A minibinder against a VapC family toxin from Geminicoccus

The binder covers a largely helical surface on a VapC family toxin from a Geminicoccus type II toxin-antitoxin system. Leucine, valine, methionine and isoleucine side chains make part of this surface hydrophobic, while several arginines, a lysine and an aspartate supply charge.

Target sequence: MMYLLDTNVISELMKPMPDDNVRLWVMSTNSSQLFISVISLAEMVFGVERLPLGRRRTVLAAKLDDIRQRIFRANILGFGEDAAIRCGEIWALAQGKGRPPSLADAQIAATASVHSMTVATRDIDDFAAFGVPLVNPFDPKASA

Starting binder, 64 residues: MDIFEEILRALLEFYRRTGNRPAVMLMAMWATDAIFDDDDDDDDDDYYYDFYRSLMDRLEELME

Co-folded model of the target and the binder:
């Protein structure tokens, strides 16, 4: 099973004390099963760049560099033409189902779709309309 | 054995058993945060960065 981590899961892993269920879930996966999208990378870089200069920003920048260069390396997925087409399709389909989904969530779901991956996210409801497989690592049943 | 070597040994044992490189490196990140309390009081930032950087470098070297 291959997983594309949504930004909220990546953010949790960078916290000093991540949720116990999320830690267990990551520790129970195979090393080649975890991927991140360049969309989430952009969101993470934005989150660091908007922080004032200081220790917290410096620590998070160092962690994000290691996320990029040591931890996920070749498992960082670009956003190509196939994903862009899939994104437009699933974003339009989801738009009529109550709240419009964000473009970033549609891009992440489309990236997962073209790679046949399951999206790992805290916010199952935000992705429900895209028709991609989902898992919530914050749910204790995800590690079962 | 000092705390650095204890953590390194435990992480390498986990890696030997599972092959889960991403999890090992994240666990090193979490262990460093746990040691230094991450509260910004009178702690010296240099000790945090030296420990963190050394642990990550040693793990990457030894998992190669």
């Amino acid at each position: 099973m291959m997983y594309l981590l949504d930004t909220n899961v990546i953010s949790e892993l960078m916290k000093p004390m991540p949720d116990d269920n999320v830690r267990l879930w990551v520790m129970s996966t195979n090393s080649s099963q975890l991927f991140i999208s360049v969309i989430s990378l952009a969101e993470m870089v934005f989150g660091v760049e908007r922080l004032p200069l200081g220790r917290r920003r410096t620590v998070l920048a160092a962690k994000l560099d290691d996320i990029r260069q040591r931890i996920f390396r070749a498992n960082i997925l670009g956003f190509g033409e196939d994903a862009a087409i899939r994104c437009g399709e699933i974003w339009a389909l989801a738009q009529g189902k109550g709240r419009p989904p964000s473009l970033a969530d549609a891009q992440i779901a489309a990236t997962a779709s073209v790679h046949s991956m399951t999206v790992a996210t805290r916010d199952i409801d935000d992705f429900a309309a895209f028709g991609v497989p989902l898992v919530n690592p914050f749910d204790p049943k995800a590690s079962a | 054995m000092d705390i650095f070597e204890e953590i390194l040994r435990a992480l390498l044992e986990f890696y030997r058993r599972t092959g889960n490189r991403p999890a090992v490196m994240l666990m090193a990140m979490w262990a460093t945060d746990a040691i230094f309390d991450d509260d910004d009081d009178d702690d010296d930032d240099d000790y945090y960065y030296d420990f963190y950087r050394s642990l990550m470098d040693r793990l990457e070297e030894l998992m190669e």

Nothing here has been measured: both the structures and the effects on binding are computational predictions.

The binder's second helix lies against target Leu13, Val26, Met27 and Ile71 and reaches Pro16 and Lys63, while the loop before it hydrogen bonds to the target between Val26 and Ser31. Its third helix follows the target helix from Arg55 to Arg70. Each candidate carries one replacement and is compared with the parent sequence, meaning the best design up to that point.

With D41G, the binder is expected to bind about as tightly as the parent sequence. Binder Asp41 sits in the acidic loop before the third helix, and neither it nor glycine makes steady contact with the target. The aspartate stays.

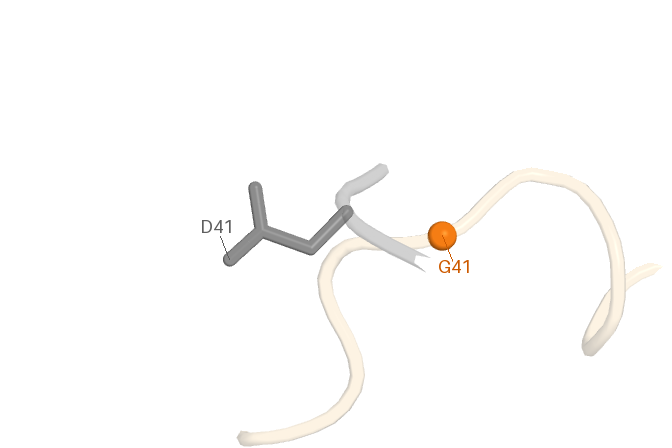
D41G, with no target residue near enough to draw; close-ups show the old side chain in gray, the new one in orange and target residues in blue. Throughout, dashed lines are the polar contacts of just the one model drawn; only those that persist from model to model count as bonds in the text.

The S54D variant is predicted to be much the same as the parent sequence in binding. Binder position 54 is on the third helix, but neither serine nor aspartate engages the target, so the added charge has no evident partner. Ser54 stays.

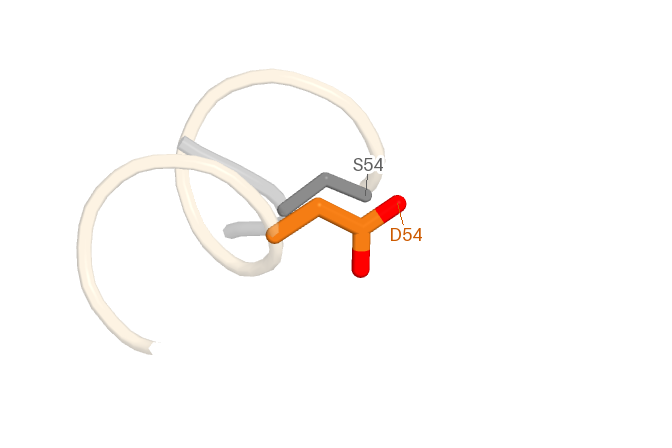
S54D, with no target residue close enough to show.

For Y52F, the predicted verdict is an impaired binder. Tyr52, on the binder's third helix, packs against target Asp66 and hydrogen bonds to it. Phenylalanine preserves the packing but has no hydroxyl to offer the carboxylate, which probably explains the loss, although contacts also shift around binder residues 20 to 22. Tyr52 is retained.

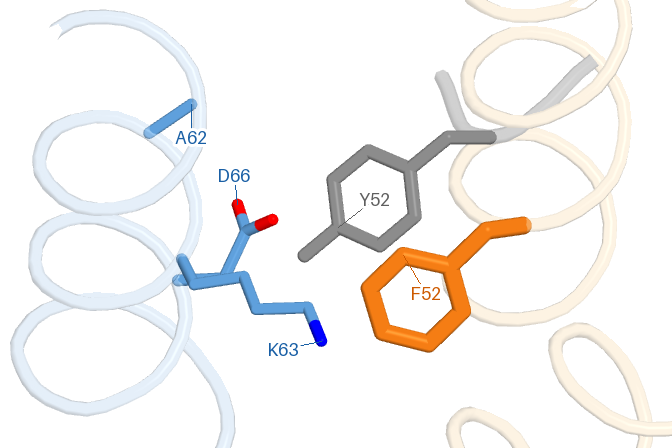
Y52F beside target Ala62, Lys63 and Asp66.

In this binder, M27R is predicted to reduce binding. The binder's Met27, on the second helix, rests against the target's own Met27. Arginine still reaches that side chain, but a charged group is plausibly a poorer neighbor for it than another methionine. Binder Asn20 also loses its hydrogen bond to the backbone of target Val26. The methionine stays.

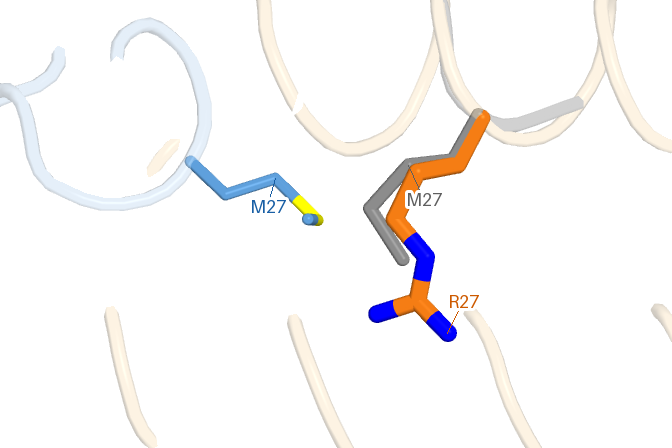
M27R in the binder, next to the target's Met27.

The D33Q replacement greatly weakens modelled binding to the target. Asp33, on the binder's second helix, lies against target Pro16 and forms a salt bridge with Lys63. Glutamine keeps the proline contact and hydrogen bonds to the lysine, but it is neutral and longer. The likely lesson is that this site needs a negative charge, perhaps at aspartate's short reach. Asp33 is retained.

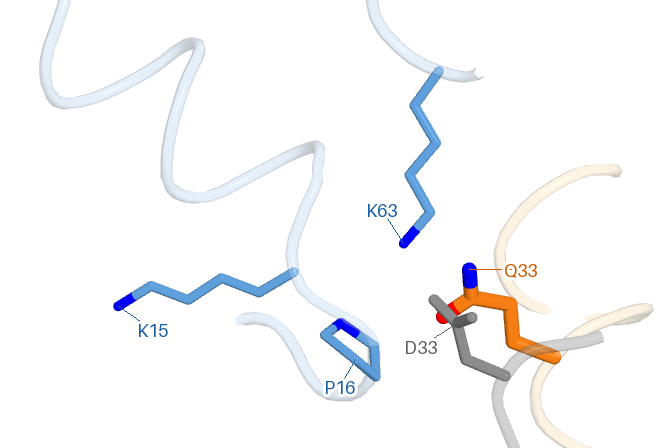
D33Q with target Lys15, Pro16 and Lys63.

With Y48G, the binder is expected to bind less tightly. Tyr48, on its third helix, covers target Val59, whereas glycine makes no steady contact. Uncovering the valine probably costs hydrophobic packing, and glycine may also loosen the helix. Tyr48 stays.

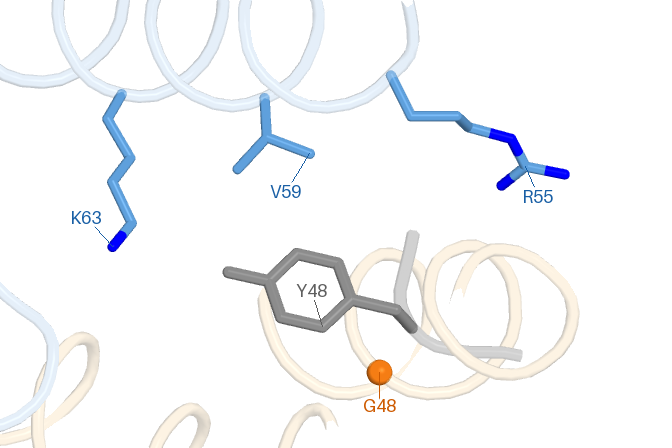
Y48G near target Arg55, Val59 and Lys63.

The P22S variant is predicted to bind about as well as the parent sequence. Pro22, near the start of the binder's second helix, sits against target Ser31. Serine keeps that contact and adds hydrogen bonds to Ser31 and the backbone of target Ile71. These bonds may merely replace ones the same groups would make with water, and the proline stays.

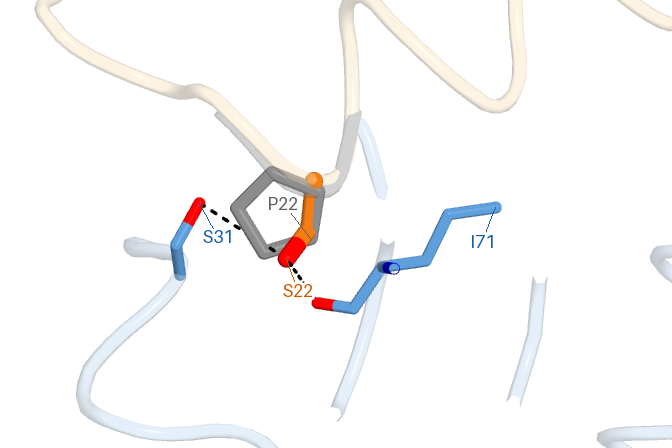
P22S with target Ser31 and Ile71.

For Y49M, the prediction is an improved binder. Tyr49, on the binder's third helix, contacts target Thr58 and Val59, while methionine contacts only the valine. The contacts alone do not explain the gain, though a flexible nonpolar chain may fit here more easily than a bulky ring. Met49 becomes part of the parent sequence.

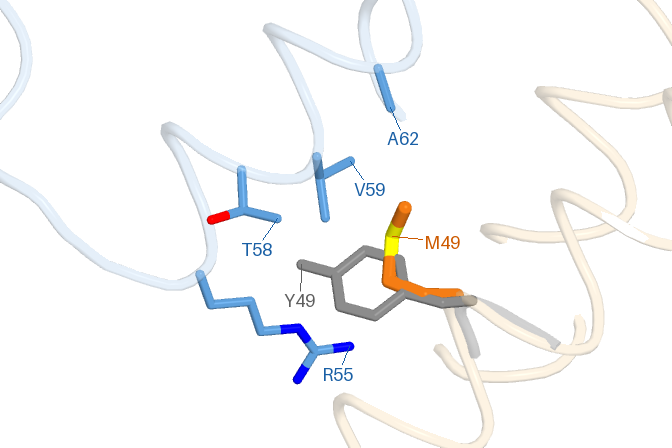
Y49M facing target Arg55, Thr58, Val59 and Ala62.

In this binder, E60T makes little difference to predicted binding. Glu60, late in the third helix, packs against target Arg70 and forms a salt bridge with it, while threonine offers a hydrogen bond instead. Binder Asp57 also pairs with that arginine, which may make the glutamate's charge dispensable. Glu60 stays.

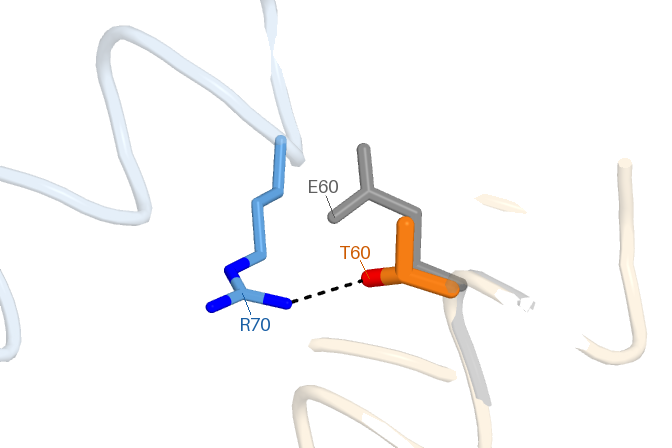
E60T beside target Arg70.

The Y52K replacement weakens computed binding to the target. Lysine forms a salt bridge with target Asp66 in place of the tyrosine's packing and hydrogen bond, and binder Met56 loses its backbone hydrogen bond to target Arg70. Taken with Y52F, this suggests that the site favors a ring and a hydrogen bond donor together. Tyr52 is kept.

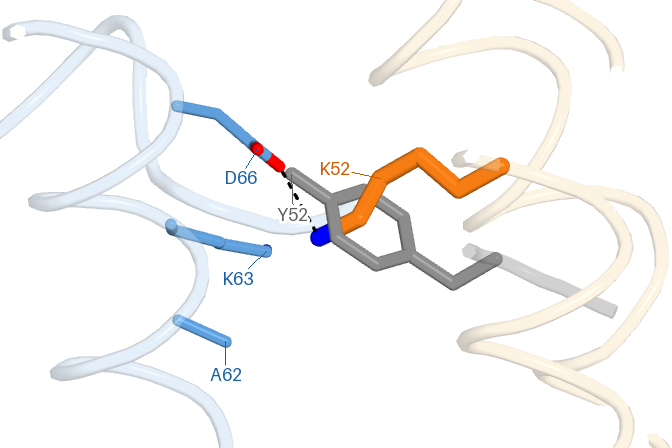
Y52K with target Ala62, Lys63 and Asp66.

With D39S, the binder is expected to bind about as tightly as before. Position 39 lies in the binder's acidic loop, and neither residue has a lasting contact with the target, so this charge seems to contribute little. Asp39 stays.

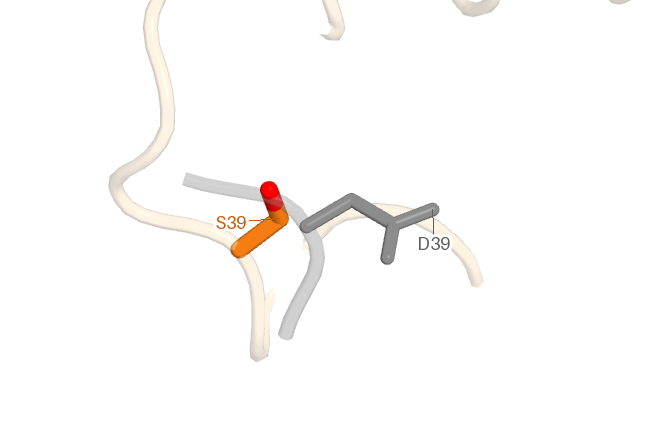
D39S, with no target residue within drawing range.

The D57N variant is predicted to be comparable to the parent sequence in binding. On the binder's third helix, the salt bridge from Asp57 to target Arg70 becomes a hydrogen bond from asparagine. This mirrors E60T, and binder Glu60 presumably supplies enough countercharge. Asp57 stays.

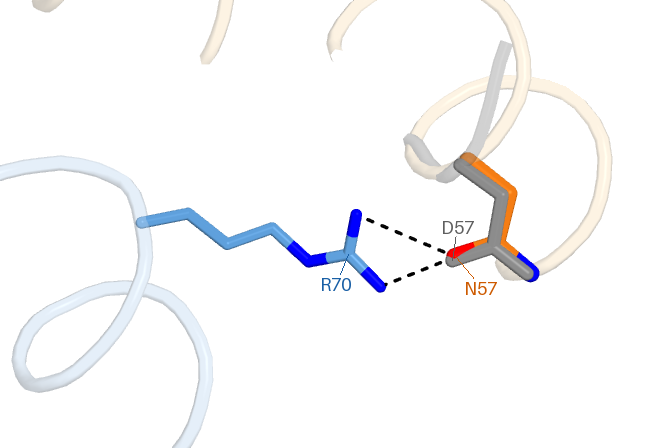
D57N beside target Arg70.

For M25Y, the modelled result is a roughly equivalent binder. Methionine and tyrosine both reach from the binder's second helix to target Arg70 and Ile71. The ring appears to fit without advantage, and binder Arg21 loses its hydrogen bond to the Arg70 backbone. Met25 stays.

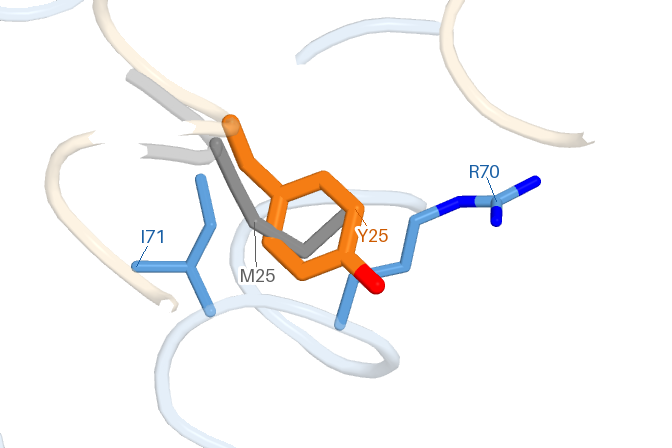
M25Y against target Arg70 and Ile71.

In this binder, L26Y has little effect on predicted binding. Leu26, on the second helix, nestles against target Leu13 and Ile71, and tyrosine extends that contact to Ile67. Binder Ala23 meanwhile loses touch with target Val26, so the larger side chain may rearrange the packing without improving it. Leu26 stays.

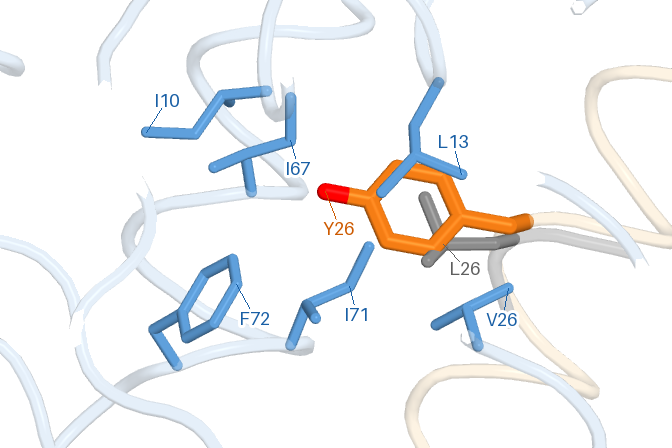
L26Y among target Ile10, Leu13, Val26, Ile67, Ile71 and Phe72.

The D57Q replacement leaves computed binding essentially as it is. Glutamine only grazes target Arg70, giving up the aspartate's salt bridge, and binder Met56 loses its backbone hydrogen bond to the same arginine. As with D57N, the charge at position 57 appears optional while binder Glu60 is present. The parent sequence is unchanged.

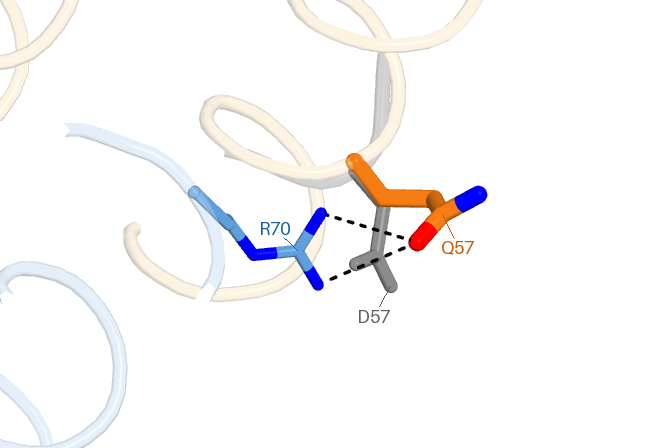
D57Q near target Arg70.

With D45L, the binder is expected to bind more tightly. Asp45, early in its third helix, packs against target Arg55 and forms a salt bridge with it. Leucine gives up the charge pairing but lies against both Arg55 and Thr58. Nonpolar contact with those side chains may be worth more than the salt bridge, and leucine also favors a helix and eases the crowding of negative charge in this stretch. Leu45 joins Met49 in the parent sequence.

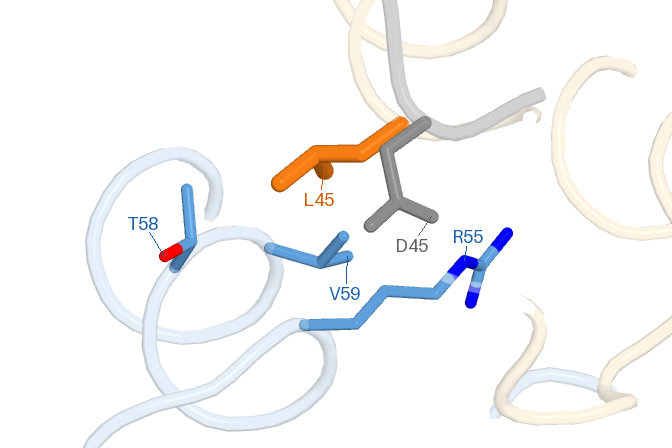
D45L with target Arg55, Thr58 and Val59.

The D42E variant is predicted to be on a par with the parent sequence in binding. Asp42, at the start of the binder's third helix, only brushes target Arg55, and the longer glutamate does no more. Asp42 stays.

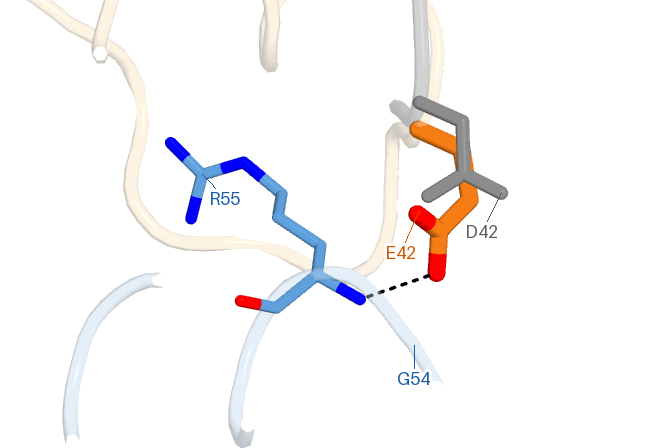
D42E near target Gly54 and Arg55.

For D41G, now in the presence of Leu45 and Met49, the prediction is an essentially equivalent binder. Loop residue Asp41 has a marginal contact with target Arg55 in this background, which glycine lacks. Binder Gly19 also loses its backbone hydrogen bond to target Ser31, with no clear net cost. Asp41 stays.

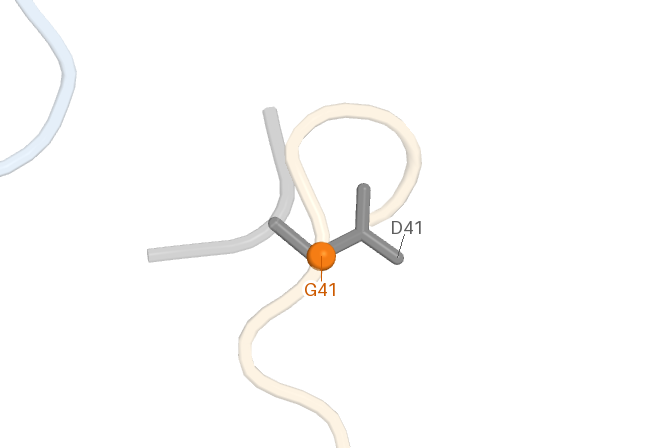
D41G in the updated parent sequence, with no target residue near enough to draw.

In this binder, D41S does not appreciably alter predicted binding. Serine skims target Arg55 just as aspartate does, and the bond from binder Gly19 to target Ser31 again disappears. With aspartate, glycine and serine all faring alike, the side chain at this loop position seems unimportant, and the replacement is not adopted.

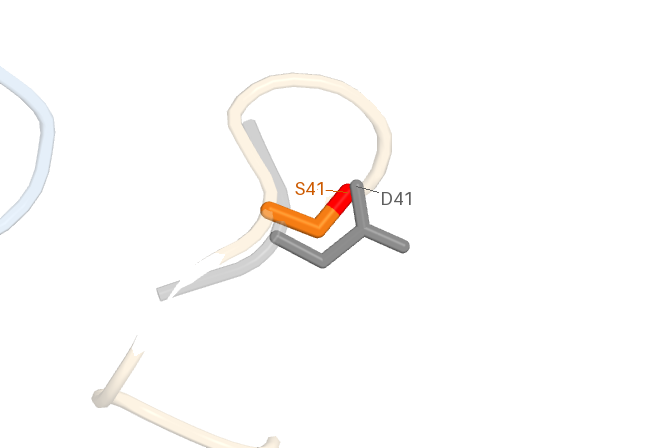
D41S, with no target residue close enough to appear.

The best design overall carries D45L+Y49M and is predicted to bind far better than the starting binder, with a confidently modelled interface. In that model, binder Asp44 forms a salt bridge with target Arg55 while Leu45 packs against it. Met49 no longer shows a steady target contact, so its benefit may be indirect.

Final binder sequence: MDIFEEILRALLEFYRRTGNRPAVMLMAMWATDAIFDDDDDDDDLDYYMDFYRSLMDRLEELME

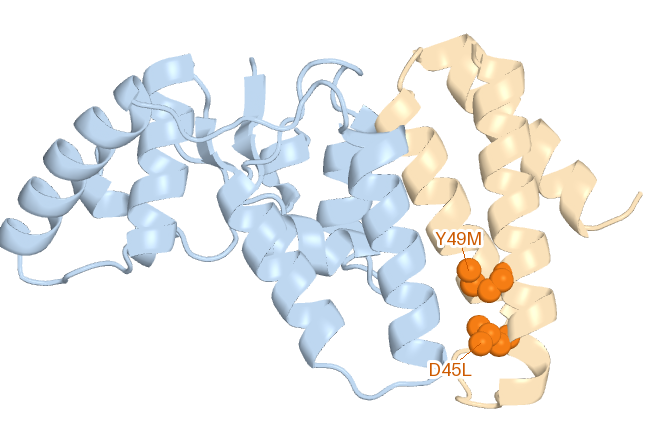
The whole final complex, with the target in pale blue, the binder in pale orange and the side chains that differ from the start as orange spheres.

Against this target, the predictions favor a binder that keeps aspartate at position 33 for target Lys63, tyrosine at 52 for Asp66, methionine at 27 for the target's Met27, and a substantial side chain such as tyrosine at 48 to cover Val59. Near target Arg55, Thr58 and Val59, they prefer nonpolar, nonaromatic side chains at binder positions 45 and 49, namely leucine and methionine. Binder Asn20 and Trp30 also hydrogen bond to the target backbone in the final model, but their importance is untested.

There is more freedom at binder positions 25 and 26, which accept tyrosine in their hydrophobic surroundings, and at 22, which accepts serine. Either Asp57 or Glu60 can give up its charge opposite target Arg70, though losing both is untested, and the replacements tried at 39, 41, 42 and 54 make little difference. The predictions argue against neutralizing Asp33, putting arginine at 27, stripping the side chain from 48, or giving up either the ring or the hydroxyl of Tyr52.